# Changing side chains on a minibinder for a Nudix hydrolase domain

The surface this binder covers is a stretch of β-strands bordered by loops, with aromatic and aliphatic side chains lying among charged ones. It belongs to a Nudix hydrolase domain-containing protein from Bacillota. The binder, a 75-residue minibinder, meets it mainly through helices 1 and 3.

Target sequence: MTKRRYNLAIIRYQGELLLLNRLKKPYPGMWNGIGGKREASETVVQGMQREIFEETGLNQTQYQLHYTGWLDWHIDGQFIDGIDLFVAEIDPHVQLPLYPTGTREGILQLHAEKWVLAPNNYGVVADLKAILPEVLALHVNRFYTDFHEDQLIGFETFPQTEAVPVD

Starting binder: MSFFDRWKELFDLYKDDELTPEESLEQAKEIFKEMYENGLVDYVDPDEYDAEDLIMYILEIIQEEGAMSAEDEER

A model of the two together, with the target as the first chain:
């Protein structure tokens, strides 16, 4: 069963989040999660694992992947697409490379969760900040976001009480 | 047809794999060229972009232009 065409993982290691700052437009200078477009031949989990490996070098044996729902993205009330959301919890015994490090996509860096979530932190994308409390708690939700121009003007959280099959 | 409408049409075709990456990039370049000709952006080298990056950059420009237009209307 085909789900959403996009994915996003929040990679967590011992109270820190591994985020990517893209080197080129769009949105250079902003910290975001790891993700992209799922290939048609991939399951939802396979696509998330591929994006994590491509962007960070982490393979699927180094973390536990938790599905945390999806985000329905809107602009001025118009549905754009859905994004499957995950937490990738890095096993505590994994030795990570030194950060920050450059990749072909941008700069990877570990950030303290408190820094990411600080109300005055404008270096992290707004919809990421909005979803993080529920996502990091591993709660499964449907999130609704709506943007007017570059402002997040609508945000809602819908807990999922039914089993939500990933694949 | 607004730049947003054209972007949305292209984005839907791209995300559903109805266009190849090359076809998607070609269409994105046409939209970007018109935005440049209308003075909305400075030139960038299109060979530095893949389809997804340019498609999303076009959206960023549209969102920035809308914000500037809203500010102008408040004057």
């Amino acid at each position: 069963m085909t789900k959403r065409r996009y994915n996003l993982a929040i990679i967590r290691y011992q109270g820190e989040l591994l985020l990517l700052n893209r080197l080129k437009k769009p949105y250079p200078g902003m910290w975001n999660g790891i993700g992209g477009k799922r290939e048609a031949s991939e399951t939802v989990v396979q696509g998330m694992q591929r994006e994590i490996f491509e962007e960070t070098g982490l393979n699927q044996t180094q973390y536990q992947l938790h599905y945390t729902g999806w985000l329905d993205w809107h602009i001025d009330g118009q549905f754009i697409d859905g994004i499957d959301l995950f937490v990738a919890e890095i096993d505590p015994h994994v030795q990570l490379p030194l950060y920050p490090t450059g990749t072909r996509e941008g700069i990877l860096q570990l950030h303290a969760e408190k820094w990411v979530l600080a109300p005055n932190n404008y270096g992290v994308v707004a919809d990421l900040k909005a979803i993080l409390p529920e996502v990091l708690a591993l709660h499964v939700n449907r999130f609704y976001t709506d943007f007017h121009e570059d402002q997040l003007i609508g945000f809602e959280t819908f807990p999922q009480t039914e089993a939500v099959p990933v694949d | 047809m607004s730049f947003f409408d054209r972007w949305k049409e292209l984005f839907d075709l791209y995300k559903d794999d109805e266009l190849t990456p090359e076809e998607s990039l070609e269409q994105a370049k046409e939209i970007f060229k018109e935005m440049y000709e209308n003075g909305l952006v400075d030139y960038v080298d299109p060979d530095e972009y893949d389809a997804e990056d340019l498609i999303m950059y076009i959206l960023e420009i549209i969102q920035e232009e809308g914000a500037m237009s809203a500010e102008d209307e408040e004057r």

Every structure and binding verdict here comes from a computed prediction, with nothing measured. Each candidate is compared with the parent sequence, meaning the best design up to that point.

## D12V/K15N

What happens to binding if we go with D12V/K15N? It is predicted to weaken. In binder helix 1, Asp12 only grazes the target's Ile80, and valine finds no lasting partner. Asn15 keeps Lys15's backbone hydrogen bond to target Arg5 and adds hydrogen bonds to target Tyr6 and Asp81. The extra bonds bring no net benefit, and neither change can be blamed alone.

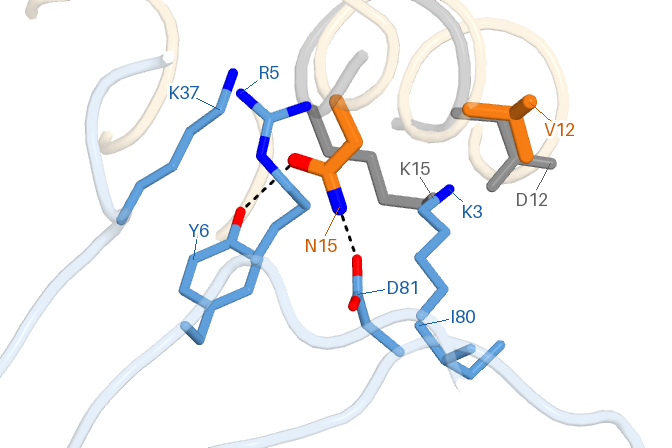
D12V/K15N, with old side chains in gray, new ones in orange, and target Lys3, Arg5, Tyr6, Lys37, Ile80 and Asp81 in blue. Dashes in these pictures mark polar contacts in a single prediction; some don't hold up in repeat predictions, and the text doesn't count them.

## E60D

Is E60D an upgrade or a downgrade? Neither; the prediction is a sideways move. Glu60, in binder helix 3, rests against target Pro26 and Tyr27 and hydrogen-bonds to the latter's backbone. The shorter aspartate keeps Pro26 but trades Tyr27 for a salt bridge with target Lys25, apparently an even exchange. The parent sequence keeps glutamate.

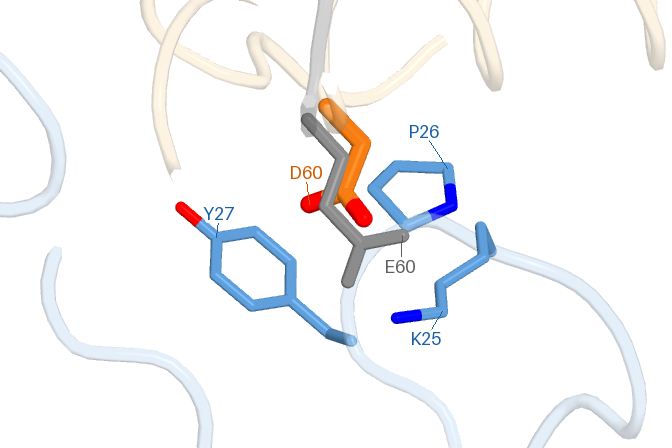
E60D beside target Lys25, Pro26 and Tyr27.

## E48K

If we introduce E48K, should the binder improve? No, expect a decline. Glu48 sits in a binder loop and brushes target Lys24, while lysine makes no stable contact. Reversing the charge may be unfavorable so near the target's positive Lys24 and Lys25, since charges interact even without touching.

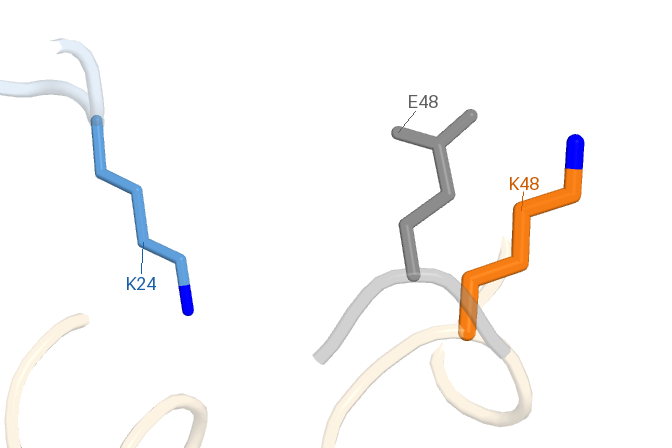
E48K near target Lys24.

## A70L

Is predicted binding stronger or weaker with A70L? Neither; it is about equal. Ala70, in the binder's tail, just reaches target Glu149, and leucine settles on nothing. Nearby, binder Ala67 loses Glu149 while binder Met68 gains target Ile75, so the tail seems to rearrange without profit. The change is not kept.

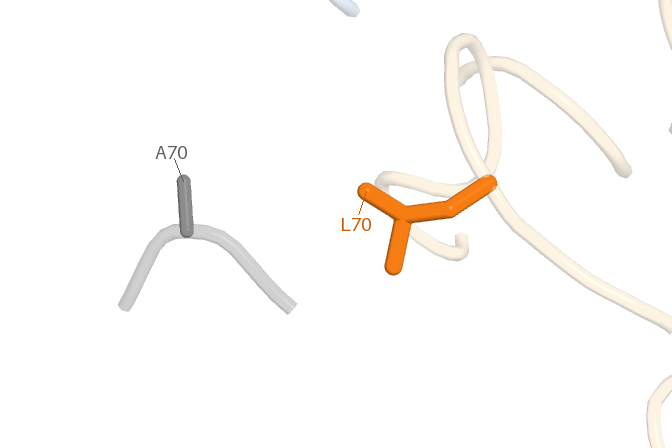
A70L, with the old binder overlaid on the new pose and no target residue near enough to draw.

## K8M/A67H

Does K8M/A67H disrupt association with the target? Yes, the modelled association suffers. In the parent sequence, Lys8 of helix 1 lies against target Ile80, and the binder's Ala67 touches target Glu149 and bonds to it through the backbone. The candidate cannot be placed reliably on the target, so contacts cannot tell us which change does the harm.

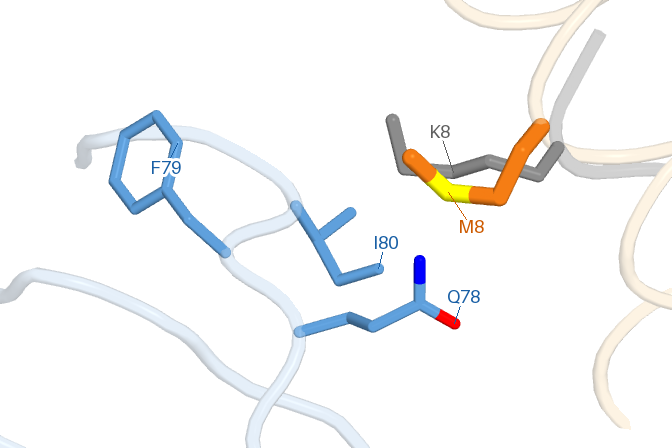
K8M with target Gln78, Phe79 and Ile80.

## A67I

Might A67I make this a weaker binder? Not weaker, just equivalent in the prediction. Isoleucine gives up both the packing and the backbone hydrogen bond that the binder's Ala67 makes with target Glu149. That suggests this tail contact contributes little. With nothing gained, alanine stays.

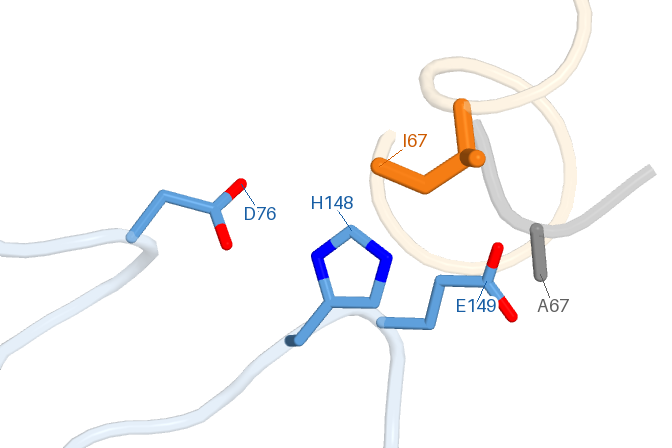
A67I near target Asp76, His148 and Glu149, with the old binder overlaid on the new pose.

## Y57F

What does Y57F do to binding? Predicted binding gets weaker. Tyr57 in binder helix 3 leans on target Lys25, and phenylalanine does too, also reaching target Pro26. The contacts do not explain the decline, though the missing hydroxyl may suit this lysine-rich edge better than a bare ring does.

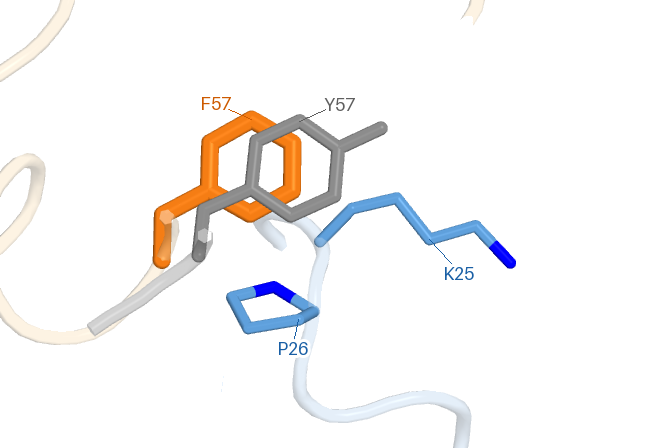
Y57F against target Lys25 and Pro26.

## K15A

For binding, is K15A an upgrade or a downgrade? A predicted upgrade, and it joins the parent sequence. The binder's Lys15 touches target Asp81 and makes a backbone hydrogen bond to target Arg5, whereas alanine simply nestles against Arg5.

The binder's neighboring acids reorganize: Asp12 gains a salt bridge with target Arg5 and Asp16 one with target Lys3, although Asp17 loses its bridge to Arg5. Removing a long, positive side chain plausibly lets these basic target residues settle against helix 1.

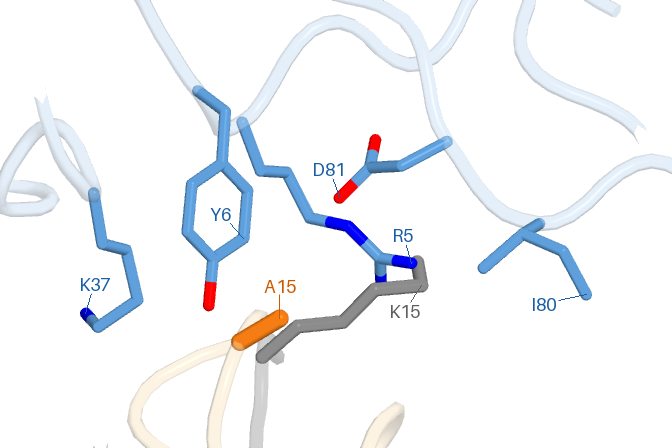
K15A among target Arg5, Tyr6, Lys37, Ile80 and Asp81.

## F11H

Should we expect F11H to improve the binder? Yes, improvement is expected, and the change is carried forward. Phe11 in binder helix 1 contacts target Tyr6, Ile80 and Asp81. Histidine lets go of Ile80, keeps the other two and hydrogen-bonds to Tyr6. Meanwhile binder Glu52 moves from Tyr6 to the backbone of target Lys37, and binder Met56 gains target Trp73. A ring that can hydrogen-bond seems to suit this partly polar spot.

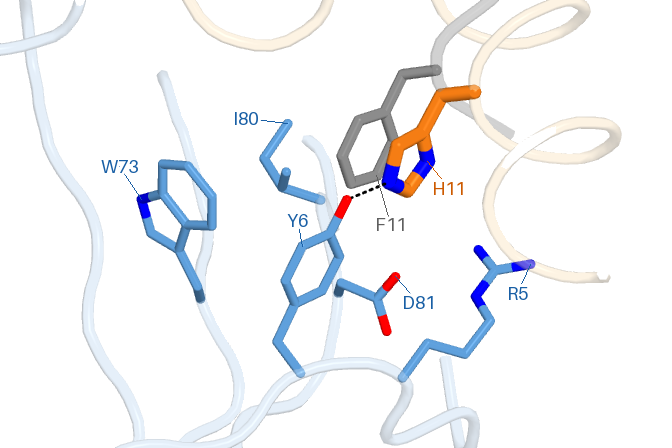
F11H with target Arg5, Tyr6, Trp73, Ile80 and Asp81.

## A15D

Which word fits A15D's predicted binding, stronger or weaker? Weaker. Aspartate keeps alanine's contact with target Arg5 and adds a salt bridge to target Lys3, but it sits close to the target's negative Asp81. The binder's Asp12 and Asp16 also lose their bridges to Arg5 and Lys3. The new acid probably competes with its neighbors while adding repulsion.

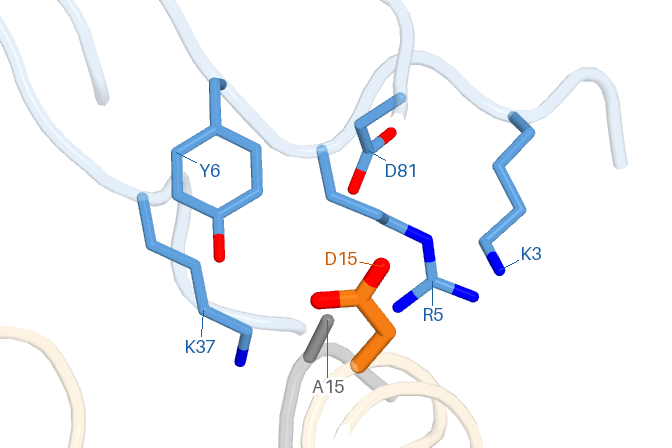
A15D among target Lys3, Arg5, Tyr6, Lys37 and Asp81.

## D12H/E52Q

Does D12H/E52Q disrupt association? Yes, and the predicted loss is large. At binder position 12, a salt bridge with target Arg5 gives way to a hydrogen bond with target Lys3. In binder helix 3, Gln52 keeps the bond to target Lys37's backbone and removes a like-charge pairing with target Glu51. The lost bridge is a reasonable suspect, but the changes arrive together, and both strip negative charge from the binder.

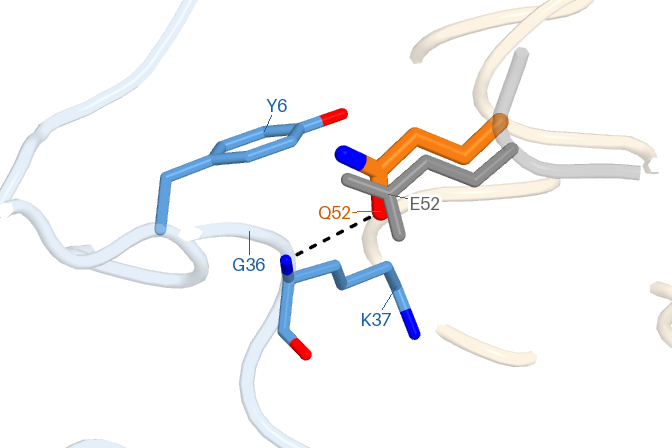
E52Q beside target Tyr6, Gly36 and Lys37.

## H11Y

Could you tell me whether H11Y weakens the binder? It is computed to be no weaker, just equivalent. Tyrosine exchanges histidine's hydrogen bond to target Tyr6 for one to target Asp81, touching both and also target Ile80. This fits the idea that binder position 11 favors a ring with a polar group, which phenylalanine lacks. Histidine stays.

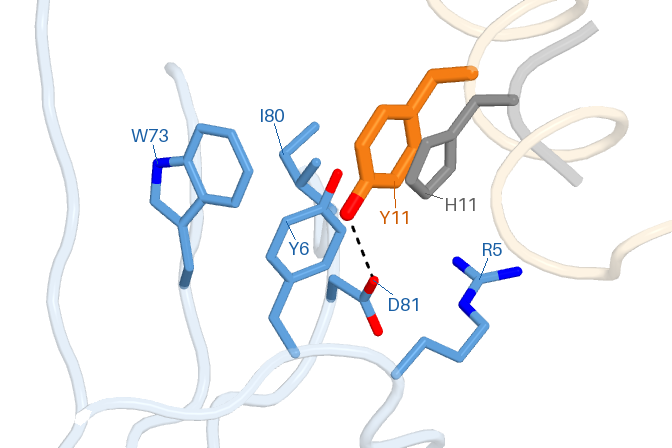
H11Y with target Arg5, Tyr6, Trp73, Ile80 and Asp81.

## E48D

What happens if we go with E48D? Nothing really; predicted binding is roughly unchanged, and the parent sequence stands. With either acid, this binder loop residue hydrogen-bonds to target Lys24 through its own backbone. Shortening the side chain preserves both that bond and the charge, which may be why it is tolerated where lysine is not.

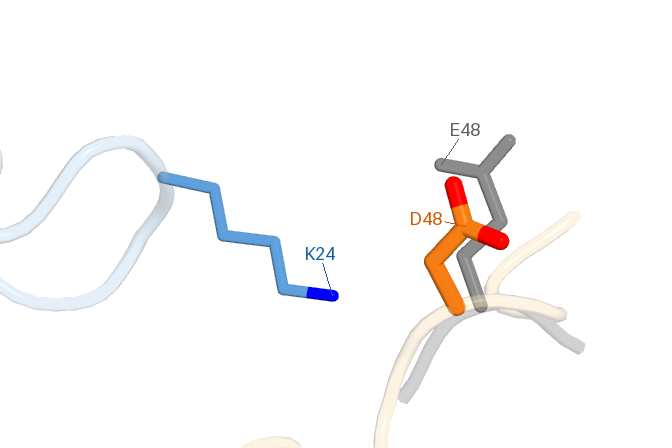
E48D next to target Lys24.

## A15L

Is A15L a step up or a step down? A step down in predicted binding. Alanine touches only target Arg5, while leucine also reaches target Tyr6 and Lys37. However, binder His11 loses its packing against target Asp81, and binder Met56 loses Tyr6. Bulk here appears to crowd the neighbors, consistent with alanine also outperforming lysine and aspartate.

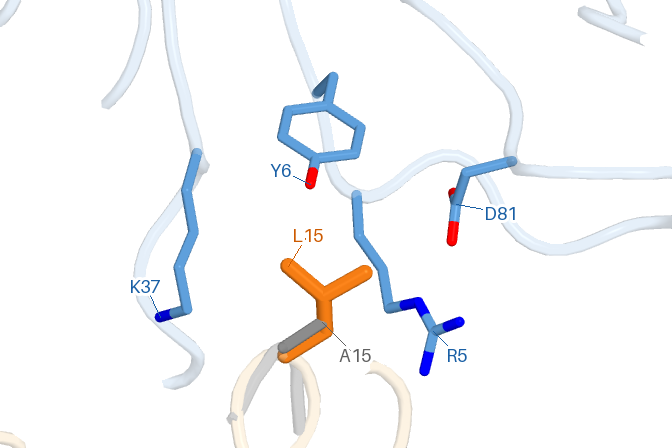
A15L among target Arg5, Tyr6, Lys37 and Asp81.

## W7L

Would introducing W7L improve the binder? No, expect a steep decline. Trp7 in binder helix 1 rests on target Ile80, and with leucine the model finds no trustworthy binding arrangement. There are no new contacts to inspect, but the broad tryptophan ring may cover the hydrophobic strand surface, or brace the binder's helices, in a way leucine cannot.

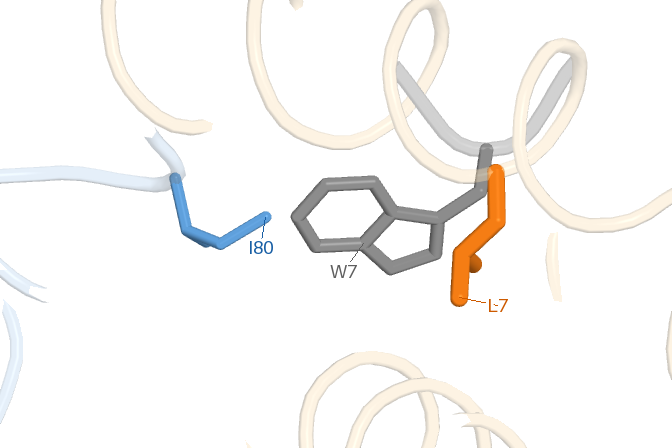
W7L beside target Ile80.

## Y49E

Stronger or weaker with Y49E? Much weaker, by prediction. The binder's loop residue Tyr49 lies against target Lys25, and glutamate holds no contact despite its complementary charge. Binder helix 3 suffers too: Asp53 loses its salt bridge to target Arg22, Leu59 its contact with target Ile80, and Gln63 its hydrogen bond to target Tyr27. The ring may help seat that whole helix.

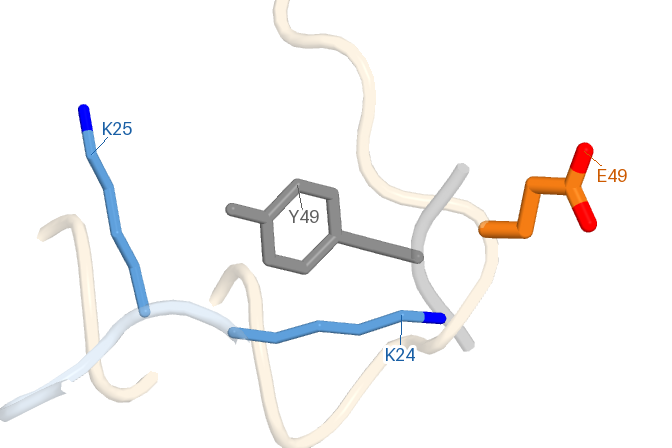
Y49E near target Lys24 and Lys25.

## D12E/E48D

Does D12E/E48D disrupt association with the target? No, association is predicted to improve, and both changes are kept. The binder's Asp12 forms a salt bridge with target Arg5, whereas the longer Glu12 bridges to target Lys3 as well. Binder position 48 slips from a backbone hydrogen bond with target Lys24 to a glancing touch. Since E48D alone is neutral, glutamate's reach at position 12 is the likelier cause, though D12E is never tested alone.

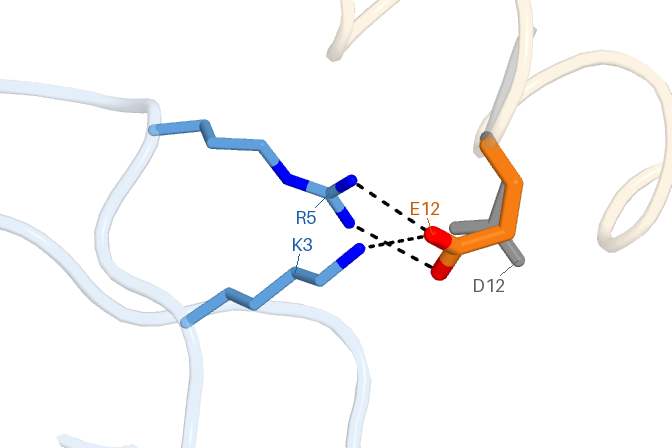
D12E with target Lys3 and Arg5.

## The resulting design: F11H/D12E/K15A/E48D

That candidate is the best overall. It is predicted to bind far better than the starting binder, and its interface is modelled with confidence.

Final sequence: MSFFDRWKELHELYADDELTPEESLEQAKEIFKEMYENGLVDYVDPDDYDAEDLIMYILEIIQEEGAMSAEDEER

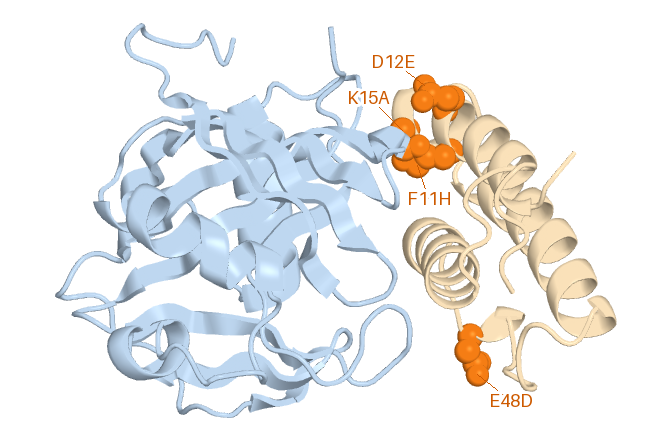
The final complex, with the target in pale blue, the binder in pale orange and side chains that differ from the start as orange spheres.

## What this target wants from a binder

Along helix 1 and the following loop, the predictions favor acids that reach the target's basic residues: Glu12 and Asp16 for target Lys3 and Arg5, and Asp17 for target Lys37. Among them, binder position 15 does best as a small, neutral alanine. Position 11 prefers a hydrogen-bonding ring, histidine or tyrosine, facing target Tyr6 and Asp81.

They also favor keeping the binder's aromatics: Trp7 on target Ile80, and Tyr49 and Tyr57 on target Lys25. In the modelled helix 3, hydrophobic Met56 and Leu59 cover target Trp73, Asp53 pairs with target Arg22, and Glu60 and Gln63 bond to target Tyr27, though of these only position 60 is varied.

The changes to avoid, on these predictions, are bulk or charge at binder position 15, lysine at 48, losing the ring at 7 or 49, and losing the hydroxyl at 57. Both candidates that remove the acid at 12 also fare worse, although each carries a second change. Larger hydrophobic residues at tail positions 67 and 70 bring no predicted gain.